Student: Which surface of the target does the binder cover?

Tutor: The target is a bacterial nucleotidyltransferase, possibly just one domain of it. The binder, a nanobody, lies across strands and helices near the C-terminal tail, and over the tail itself. Every structure and binding effect here is inferred by computation, not measured.

Student: Here are the sequences, each numbered sequentially rather than by an antibody scheme.

Target: MAAQPDPRLTRFREELLPIIMRVFAPDRVIAFGSRTRGEALRSSDLDLIVVARSFANVPWVDRQARVQEAIGAPFAMDFLCYTPEEFARKVEEFGVVQTAARTGIVLHPAAA

Starting nanobody: QVQLQESGGGLVQAGDSLRLSCAASGRTSIINAYGWFRQAPGKEREFVAGIRWNDGSTHYADFVKGRFTISRDNVKNTVYLQMNSLKPEDTAVYYCAADVTDNIPERERFWLYWGQGTQVTVSS

Predicted complex (target, then binder):
Amino acid sequence: MAAQPDPRLTRFREELLPIIMRVFAPDRVIAFGSRTRGEALRSSDLDLIVVARSFANVPWVDRQARVQEAIGAPFAMDFLCYTPEEFARKVEEFGVVQTAARTGIVLHPAAA
Amino acid sequence: QVQLQESGGGLVQAGDSLRLSCAASGRTSIINAYGWFRQAPGKEREFVAGIRWNDGSTHYADFVKGRFTISRDNVKNTVYLQMNSLKPEDTAVYYCAADVTDNIPERERFWLYWGQGTQVTVSS
């Protein structure tokens, strides 16, 4: 069976992730949600967590816009953007971040 | 909160074996990977070995060359590093690390939780 059939996730990994790596130098990029489970509707957003130290000087409400602007977002995406310290706290709380960390697709760093 | 405590370090002769232990406590249910790093004086902390908690699969740094084995005890929430055929070059502080993902990356910045370290000294 094909490992990653979702076309938006494939396009993100190949075309958009390199831009995020260059612009934000993130510690982590994790995909989650319906597109990582093969359950996506055609119109479903691609859901991502981006963890980068550079977000520390950006107000929370502006972070997603910075990422979408940098990549020139070609389709609907939802970014949860954290500093490493914020991610460490959020992952200890029950919720979407903990679930995504445990069960999502880790796009960066690459698997060993 | 996840706490990691290493033990088992000490002074040994070249060719000897040591087994390091890392006891994990606190919210260990969120941890999907454990690893060992080491830091020799004047050098950067370097990856030694990692283990995925759910399936027990492992990854080793190239310099290990089969001399070290990482293992786990799920009941005790403990990770081990069996170090055989020790060389003076293995002298370092050994650190246990843990993370919420199971990728086992080799760079220290990708690991969330750290122990205090245990000294291993190998004399010639």

The first round changes the binder's CDR3 loop. What does Asp99Val + Asn103Trp do?

Tutor: It brings a large predicted loss. Asp99 forms a salt bridge with target Arg28, which valine cannot do. Asn103 rests against target Val106 and Ala111 and hydrogen-bonds to the tail's backbone at Pro109 and Ala112, where tryptophan may be too bulky. The variant has no reliable placement, and either substitution could be responsible.

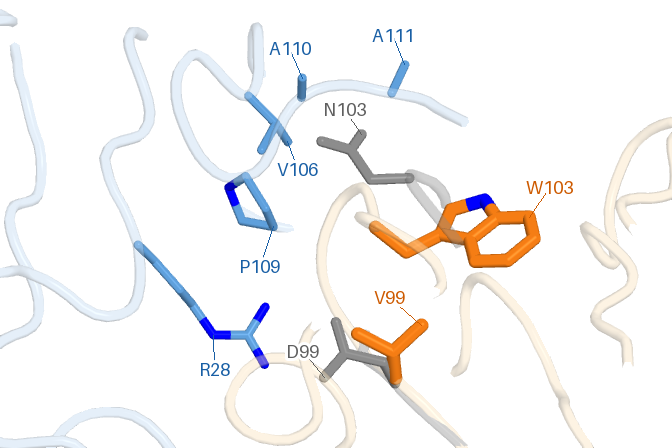
Binder Asp99Val + Asn103Trp laid onto the earlier pose near target Arg28, Val106 and Pro109, with old side chains gray, new ones orange and target residues blue. Dashes in these pictures mark polar contacts in a single prediction; the text goes by what most predictions agree on, which may be fewer bonds.

Student: What about Asn103Leu alone?

Tutor: Predicted affinity decreases sharply, and no dependable pose emerges. Leucine is close to asparagine in size but has no side-chain amide, so polar bonding to the target's tail probably matters here.

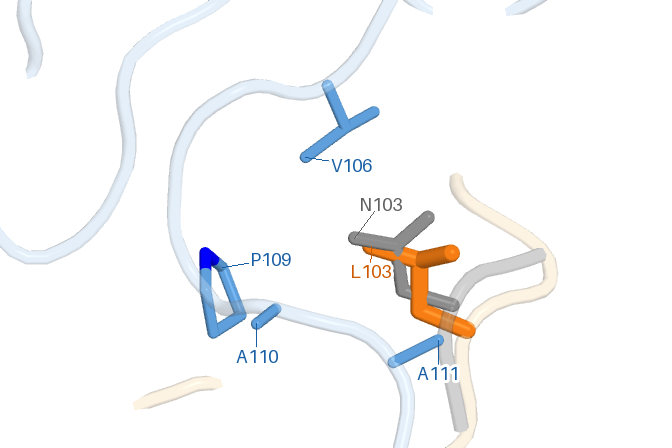
Binder Asn103Leu beside target Val106, Pro109 and Ala111.

Student: And Asn103Tyr + Tyr113Gly?

Tutor: That pair is much less likely to bind, by the model, which cannot place it convincingly. A large ring replaces the compact amide at the tail, while glycine removes the CDR3 side chain that hydrogen-bonds to target Glu92. Their effects cannot be separated.

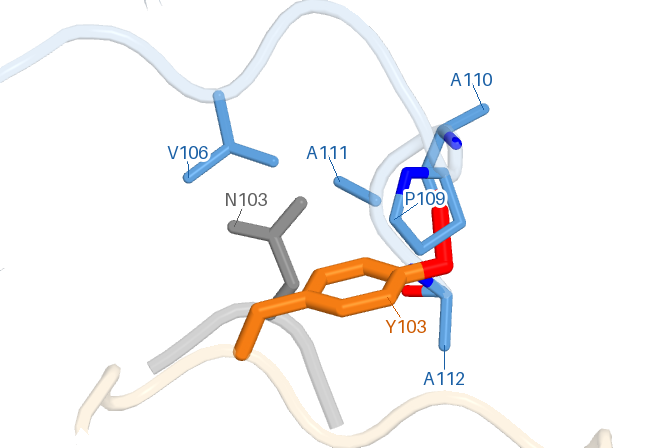
Binder Asn103Tyr beside target Val106, Pro109 and Ala112.

Student: How does Trp111Tyr fare, also in CDR3?

Tutor: It gives a predicted gain and becomes the best design so far. The tryptophan has no stable contact with the target, and the tyrosine only grazes target Arg28, so these contacts do not explain the gain. A smaller ring might let the loop settle differently.

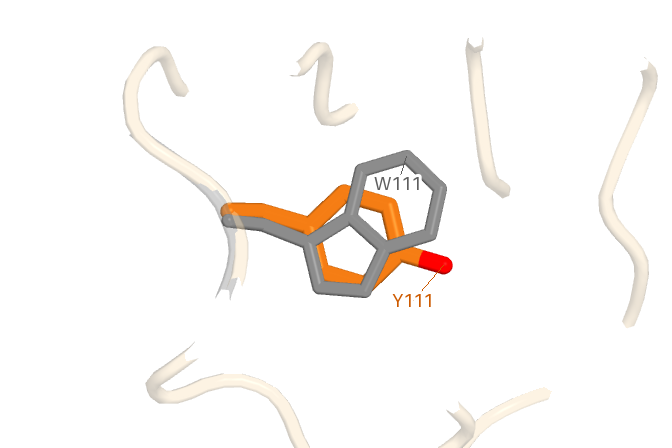
Binder Trp111Tyr, with no target residue near enough to be drawn.

Student: With Tyr111 kept, what follows from Arg109Trp + Phe110Leu + Tyr113Gln?

Tutor: A large predicted loss, with no trustworthy pose. In the best design so far, binder Arg109 forms a salt bridge with target Asp27. Phe110 lies against target Asp27 and Pro109, its backbone hydrogen-bonded to Arg28. The substitutions remove the positive charge and that ring, and shorten the side chain reaching target Glu92. Any of these could contribute.

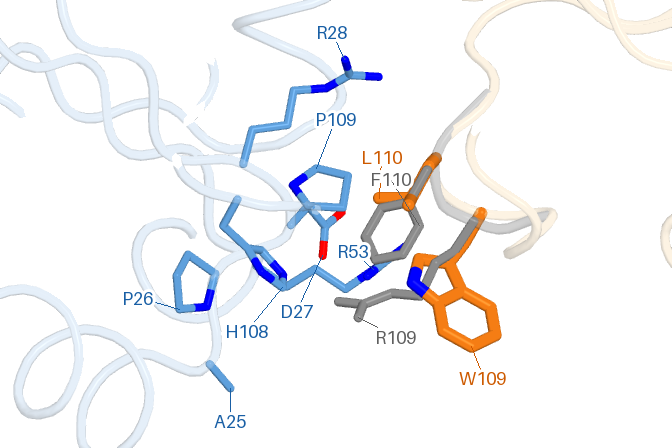
Binder Arg109Trp + Phe110Leu laid onto the earlier pose near target Asp27, Arg28 and Pro109.

Student: What does Arg109Phe do by itself?

Tutor: Predicted affinity falls steeply, and the binder's position becomes uncertain. Phenylalanine cannot pair with the carboxylate of target Asp27. Since nothing else changes, this suggests the salt bridge is important, even with the target's positively charged Arg53 nearby.

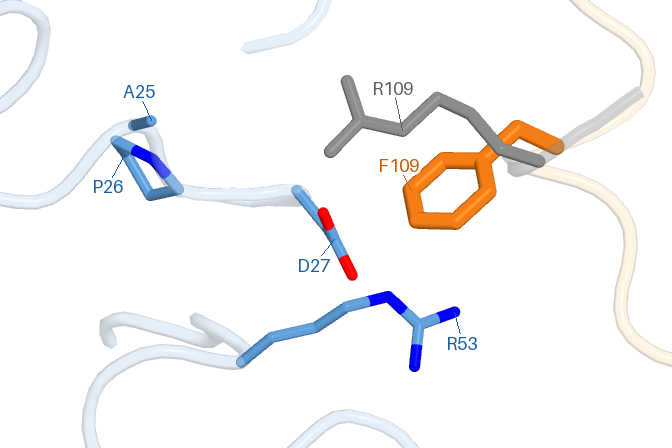
Binder Arg109Phe near target Asp27 and Arg53.

Student: And Asn103Leu + Phe110Tyr?

Tutor: This design is less likely to bind, by the model, though it keeps a pose. Leu103 touches target Val106, Pro109 and Ala111 but loses the hydrogen bond to the Pro109 backbone. Tyr110 makes the same contacts as phenylalanine. The missing bond is the likelier cause, given how leucine fares alone.

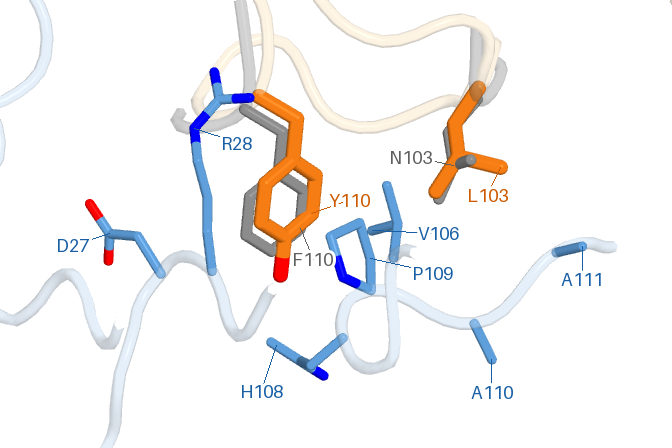
Binder Asn103Leu + Phe110Tyr among target Asp27, Arg28, Val106 and Pro109.

Student: What happens with Asn103Asp + Arg109Phe?

Tutor: The predicted loss is large, and no credible complex forms. Aspartate keeps asparagine's shape but cannot donate a side-chain hydrogen bond to the target's backbone. However, Arg109Phe removes the bridge to target Asp27 and causes a large loss alone, so we learn little about aspartate.

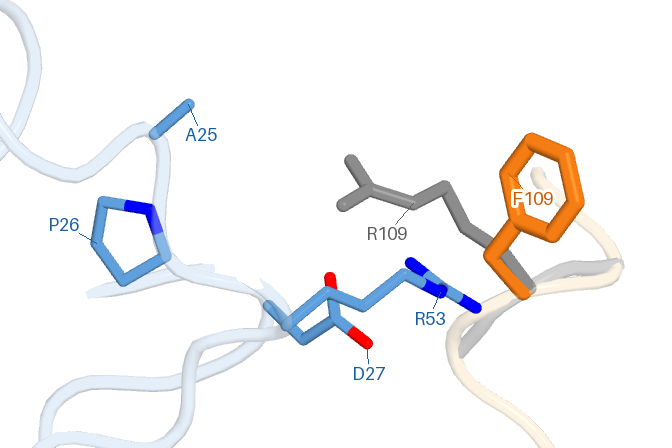
Binder Arg109Phe laid onto the earlier pose near target Asp27 and Arg53.

Student: How about Asn32Gln, in CDR1, together with CDR3, as Asn32Gln + Phe110Tyr?

Tutor: Predicted affinity increases, making this the best design so far. Gln32 only brushes target Arg102, as asparagine does. Tyr110 keeps the ring's packing and the backbone bond to target Arg28, and adds a hydrogen bond to target His108. Its hydroxyl is a plausible source of the gain, but neither substitution is isolated.

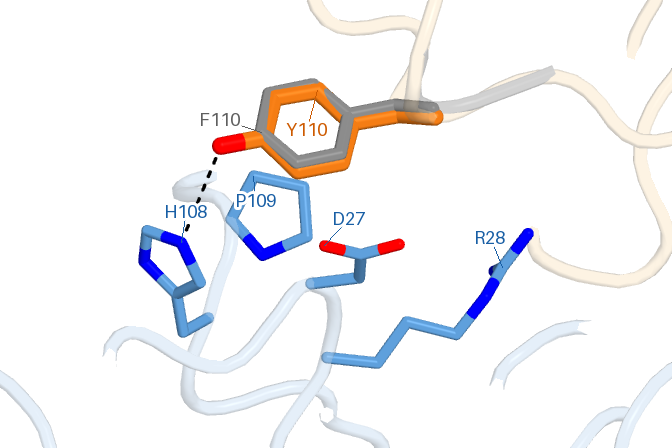
Binder Phe110Tyr beside target Asp27, Arg28, His108 and Pro109.

Student: Carrying both forward, what does Asn103Leu + Glu106Ala give?

Tutor: A predicted loss. Leucine again packs against the target's tail, but the hydrogen bonds to Pro109 and Ala112 disappear. Binder position 106 has no lasting target contact with either residue. Elsewhere, binder Gln32 gains a bond to the backbone of target Ala101, while binder Leu112 leaves target Ala88. Nonpolar contact seems a poor replacement for Asn103's bonds.

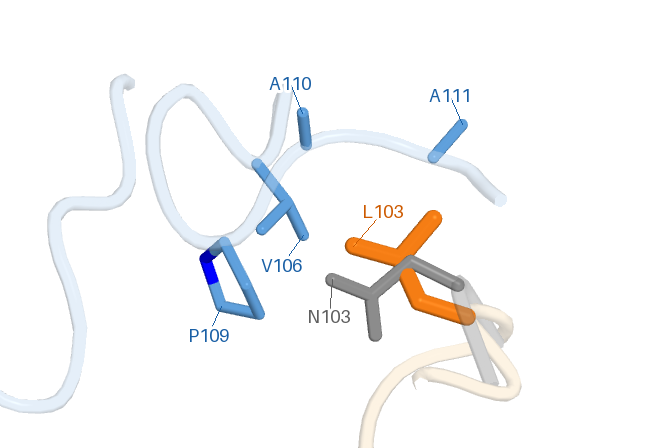
Binder Asn103Leu beside target Val106, Pro109 and Ala111.

Student: And Gln32Asn + Thr101Asn + Asn103Leu?

Tutor: By the model, it is far less likely to bind, and no pose is dependable. Binder Thr101 sits against target Ala101 and Val106, a nonpolar patch that may suit asparagine poorly. Position 32 reverts to its shorter amide, and Leu103 lacks the amide that bonds to the tail. The blame cannot be divided among them.

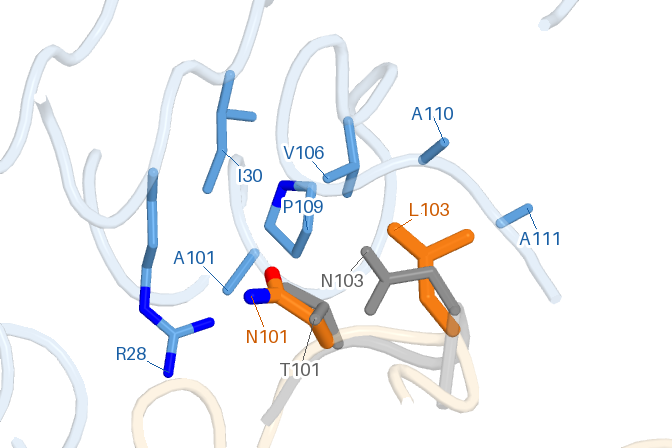
Binder Thr101Asn + Asn103Leu laid onto the earlier pose near target Ala101, Val106 and Pro109.

Student: What comes of Ile30Phe + Asp99Tyr + Val100Leu?

Tutor: Predicted affinity decreases greatly, with no convincing placement. Binder Ile30, in CDR1, rests on target Glu92 and Gln98, and Val100 fits against target Phe87, Val91 and Ala101. All the replacements are larger, so crowding is possible, and Tyr99 also gives up the charge that pairs with target Arg28.

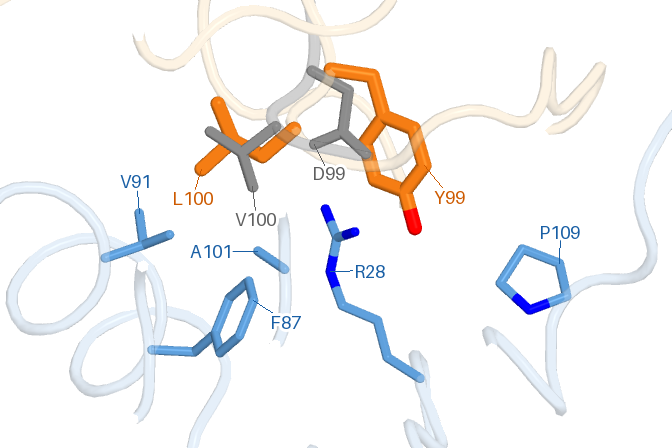
Binder Asp99Tyr + Val100Leu laid onto the earlier pose near target Arg28, Phe87 and Val91.

Student: What about His59Gln + Arg109Tyr + Tyr110His?

Tutor: The result is a large predicted loss and an unresolved pose. His59, in CDR2, touches target Ala112. Tyrosine at 109 cannot keep the salt bridge to target Asp27, and the shorter histidine at 110 may not reach target His108. The lost charge could be enough, judging by Arg109Phe.

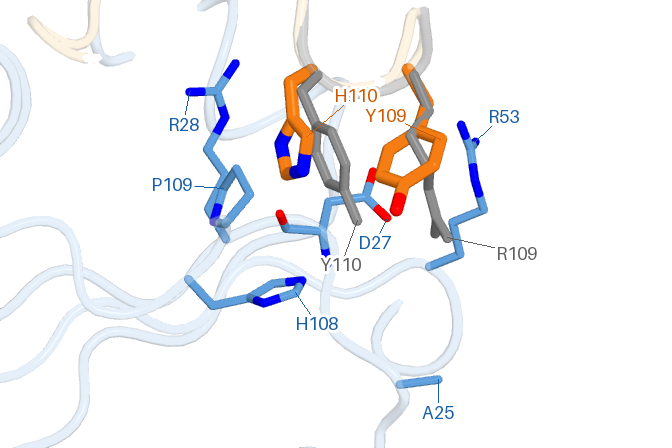
Binder Arg109Tyr + Tyr110His laid onto the earlier pose near target Asp27, Arg53 and His108.

Student: And Ser29Tyr + Arg107Asp + Tyr110Phe?

Tutor: Predicted affinity decreases. In CDR1, where serine has no steady contact, Tyr29 now packs against target Phe94 and hydrogen-bonds through the backbone to target Arg102. Position 107 stays out of steady contact. However, Phe110 loses the bond to target His108, and binder Arg109 loses its bridge to target Asp27. Those losses apparently outweigh the new contacts.

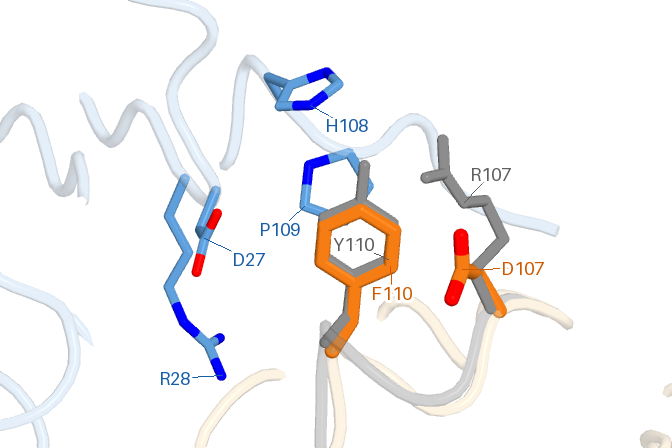
Binder Arg107Asp + Tyr110Phe with target Asp27, Arg28, His108 and Pro109.

Student: How does Thr101Leu + Asp102Asn + Arg107Glu fare?

Tutor: It is more likely to bind, by the model, and becomes the best design so far. Leu101 keeps threonine's contacts with target Ala101 and Val106 and also reaches target Arg28 and Ile30. Positions 102 and 107 have no persistent target contact before or after. Binder Gln32 gains a bond to the backbone of target Ala101, while Asn103 loses its contacts with target Ala111 and Ala112. Fuller hydrophobic packing by leucine is a reasonable explanation, though the charge changes may contribute.

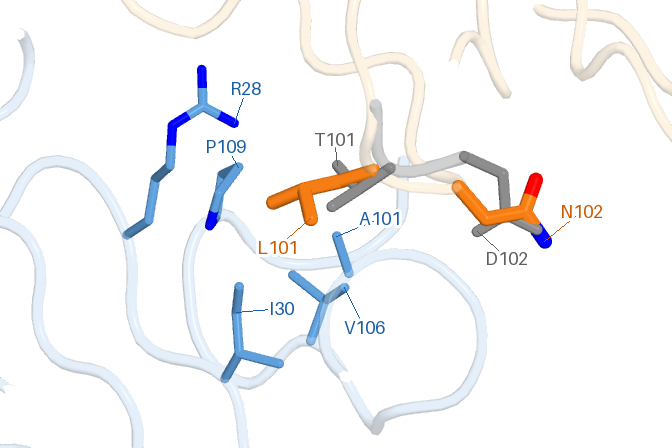
Binder Thr101Leu + Asp102Asn near target Arg28, Ile30, Ala101 and Val106.

Student: Building on that design, what does Arg109Asn + Tyr113Arg do?

Tutor: It produces a large predicted loss, leaving no reliable pose. Neutral asparagine cannot form the salt bridge with target Asp27. Arginine at 113 could in principle pair with target Glu92, replacing tyrosine's hydrogen bond, but nothing suggests that it compensates.

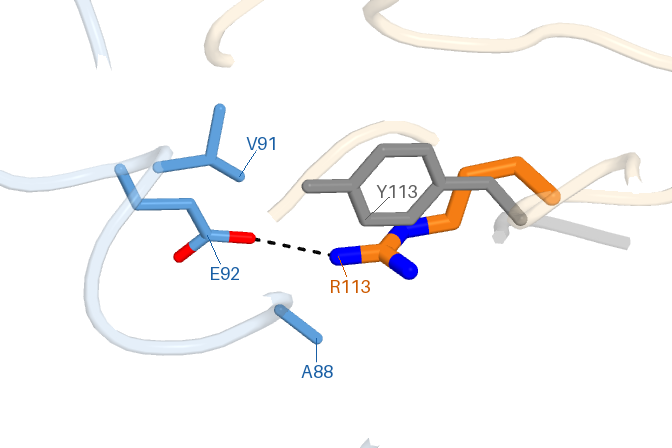
Binder Tyr113Arg near target Ala88, Val91 and Glu92.

Student: Which design is best overall?

Tutor: The one carrying Asn32Gln + Thr101Leu + Asp102Asn + Arg107Glu + Phe110Tyr + Trp111Tyr. It shows a large predicted gain over the start, although its modelled interface is only moderately certain.

Its sequence is: QVQLQESGGGLVQAGDSLRLSCAASGRTSIIQAYGWFRQAPGKEREFVAGIRWNDGSTHYADFVKGRFTISRDNVKNTVYLQMNSLKPEDTAVYYCAADVLNNIPEEERYYLYWGQGTQVTVSS

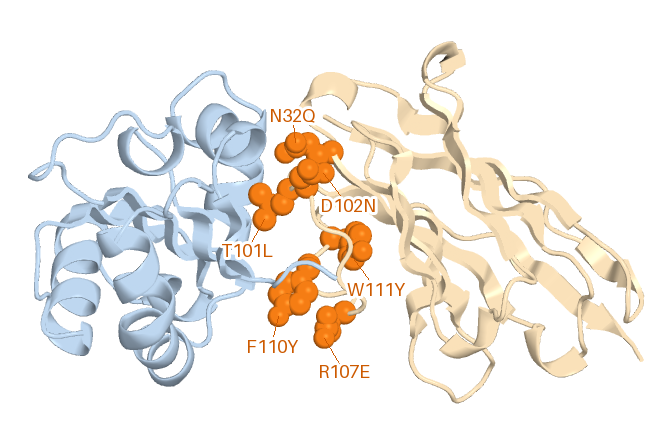
The final complex, with the target pale blue, the binder pale orange and side chains that differ from the start as orange spheres.

Student: So what does this target want from a binder?

Tutor: The predictions favor a CDR3 that combines charge pairing, backbone hydrogen bonds and nonpolar packing. The clearest preferences, each supported by a single substitution, are binder Arg109 opposite target Asp27 and the small amide of Asn103 against the backbone of target Pro109.

With less direct support, they favor an acid at binder position 99 for target Arg28, a compact valine at 100 against target Phe87 and Val91, and leucine at 101 over target Ile30, Ala101 and Val106. Tyrosine suits 110, where it packs on target Pro109 and bonds to His108, and 113, where it bonds to target Glu92. It is also preferred to tryptophan at 111, for unclear reasons. In CDR1, Arg27 and Gln32 add bonds to the target's backbone.

The predictions argue against removing the positive charge at 109 or putting leucine or a large ring at 103. More tentatively, they discourage enlarging 30, 99 and 100 together, or accepting new contacts at the edge when the bonds to target Asp27 and His108 are lost.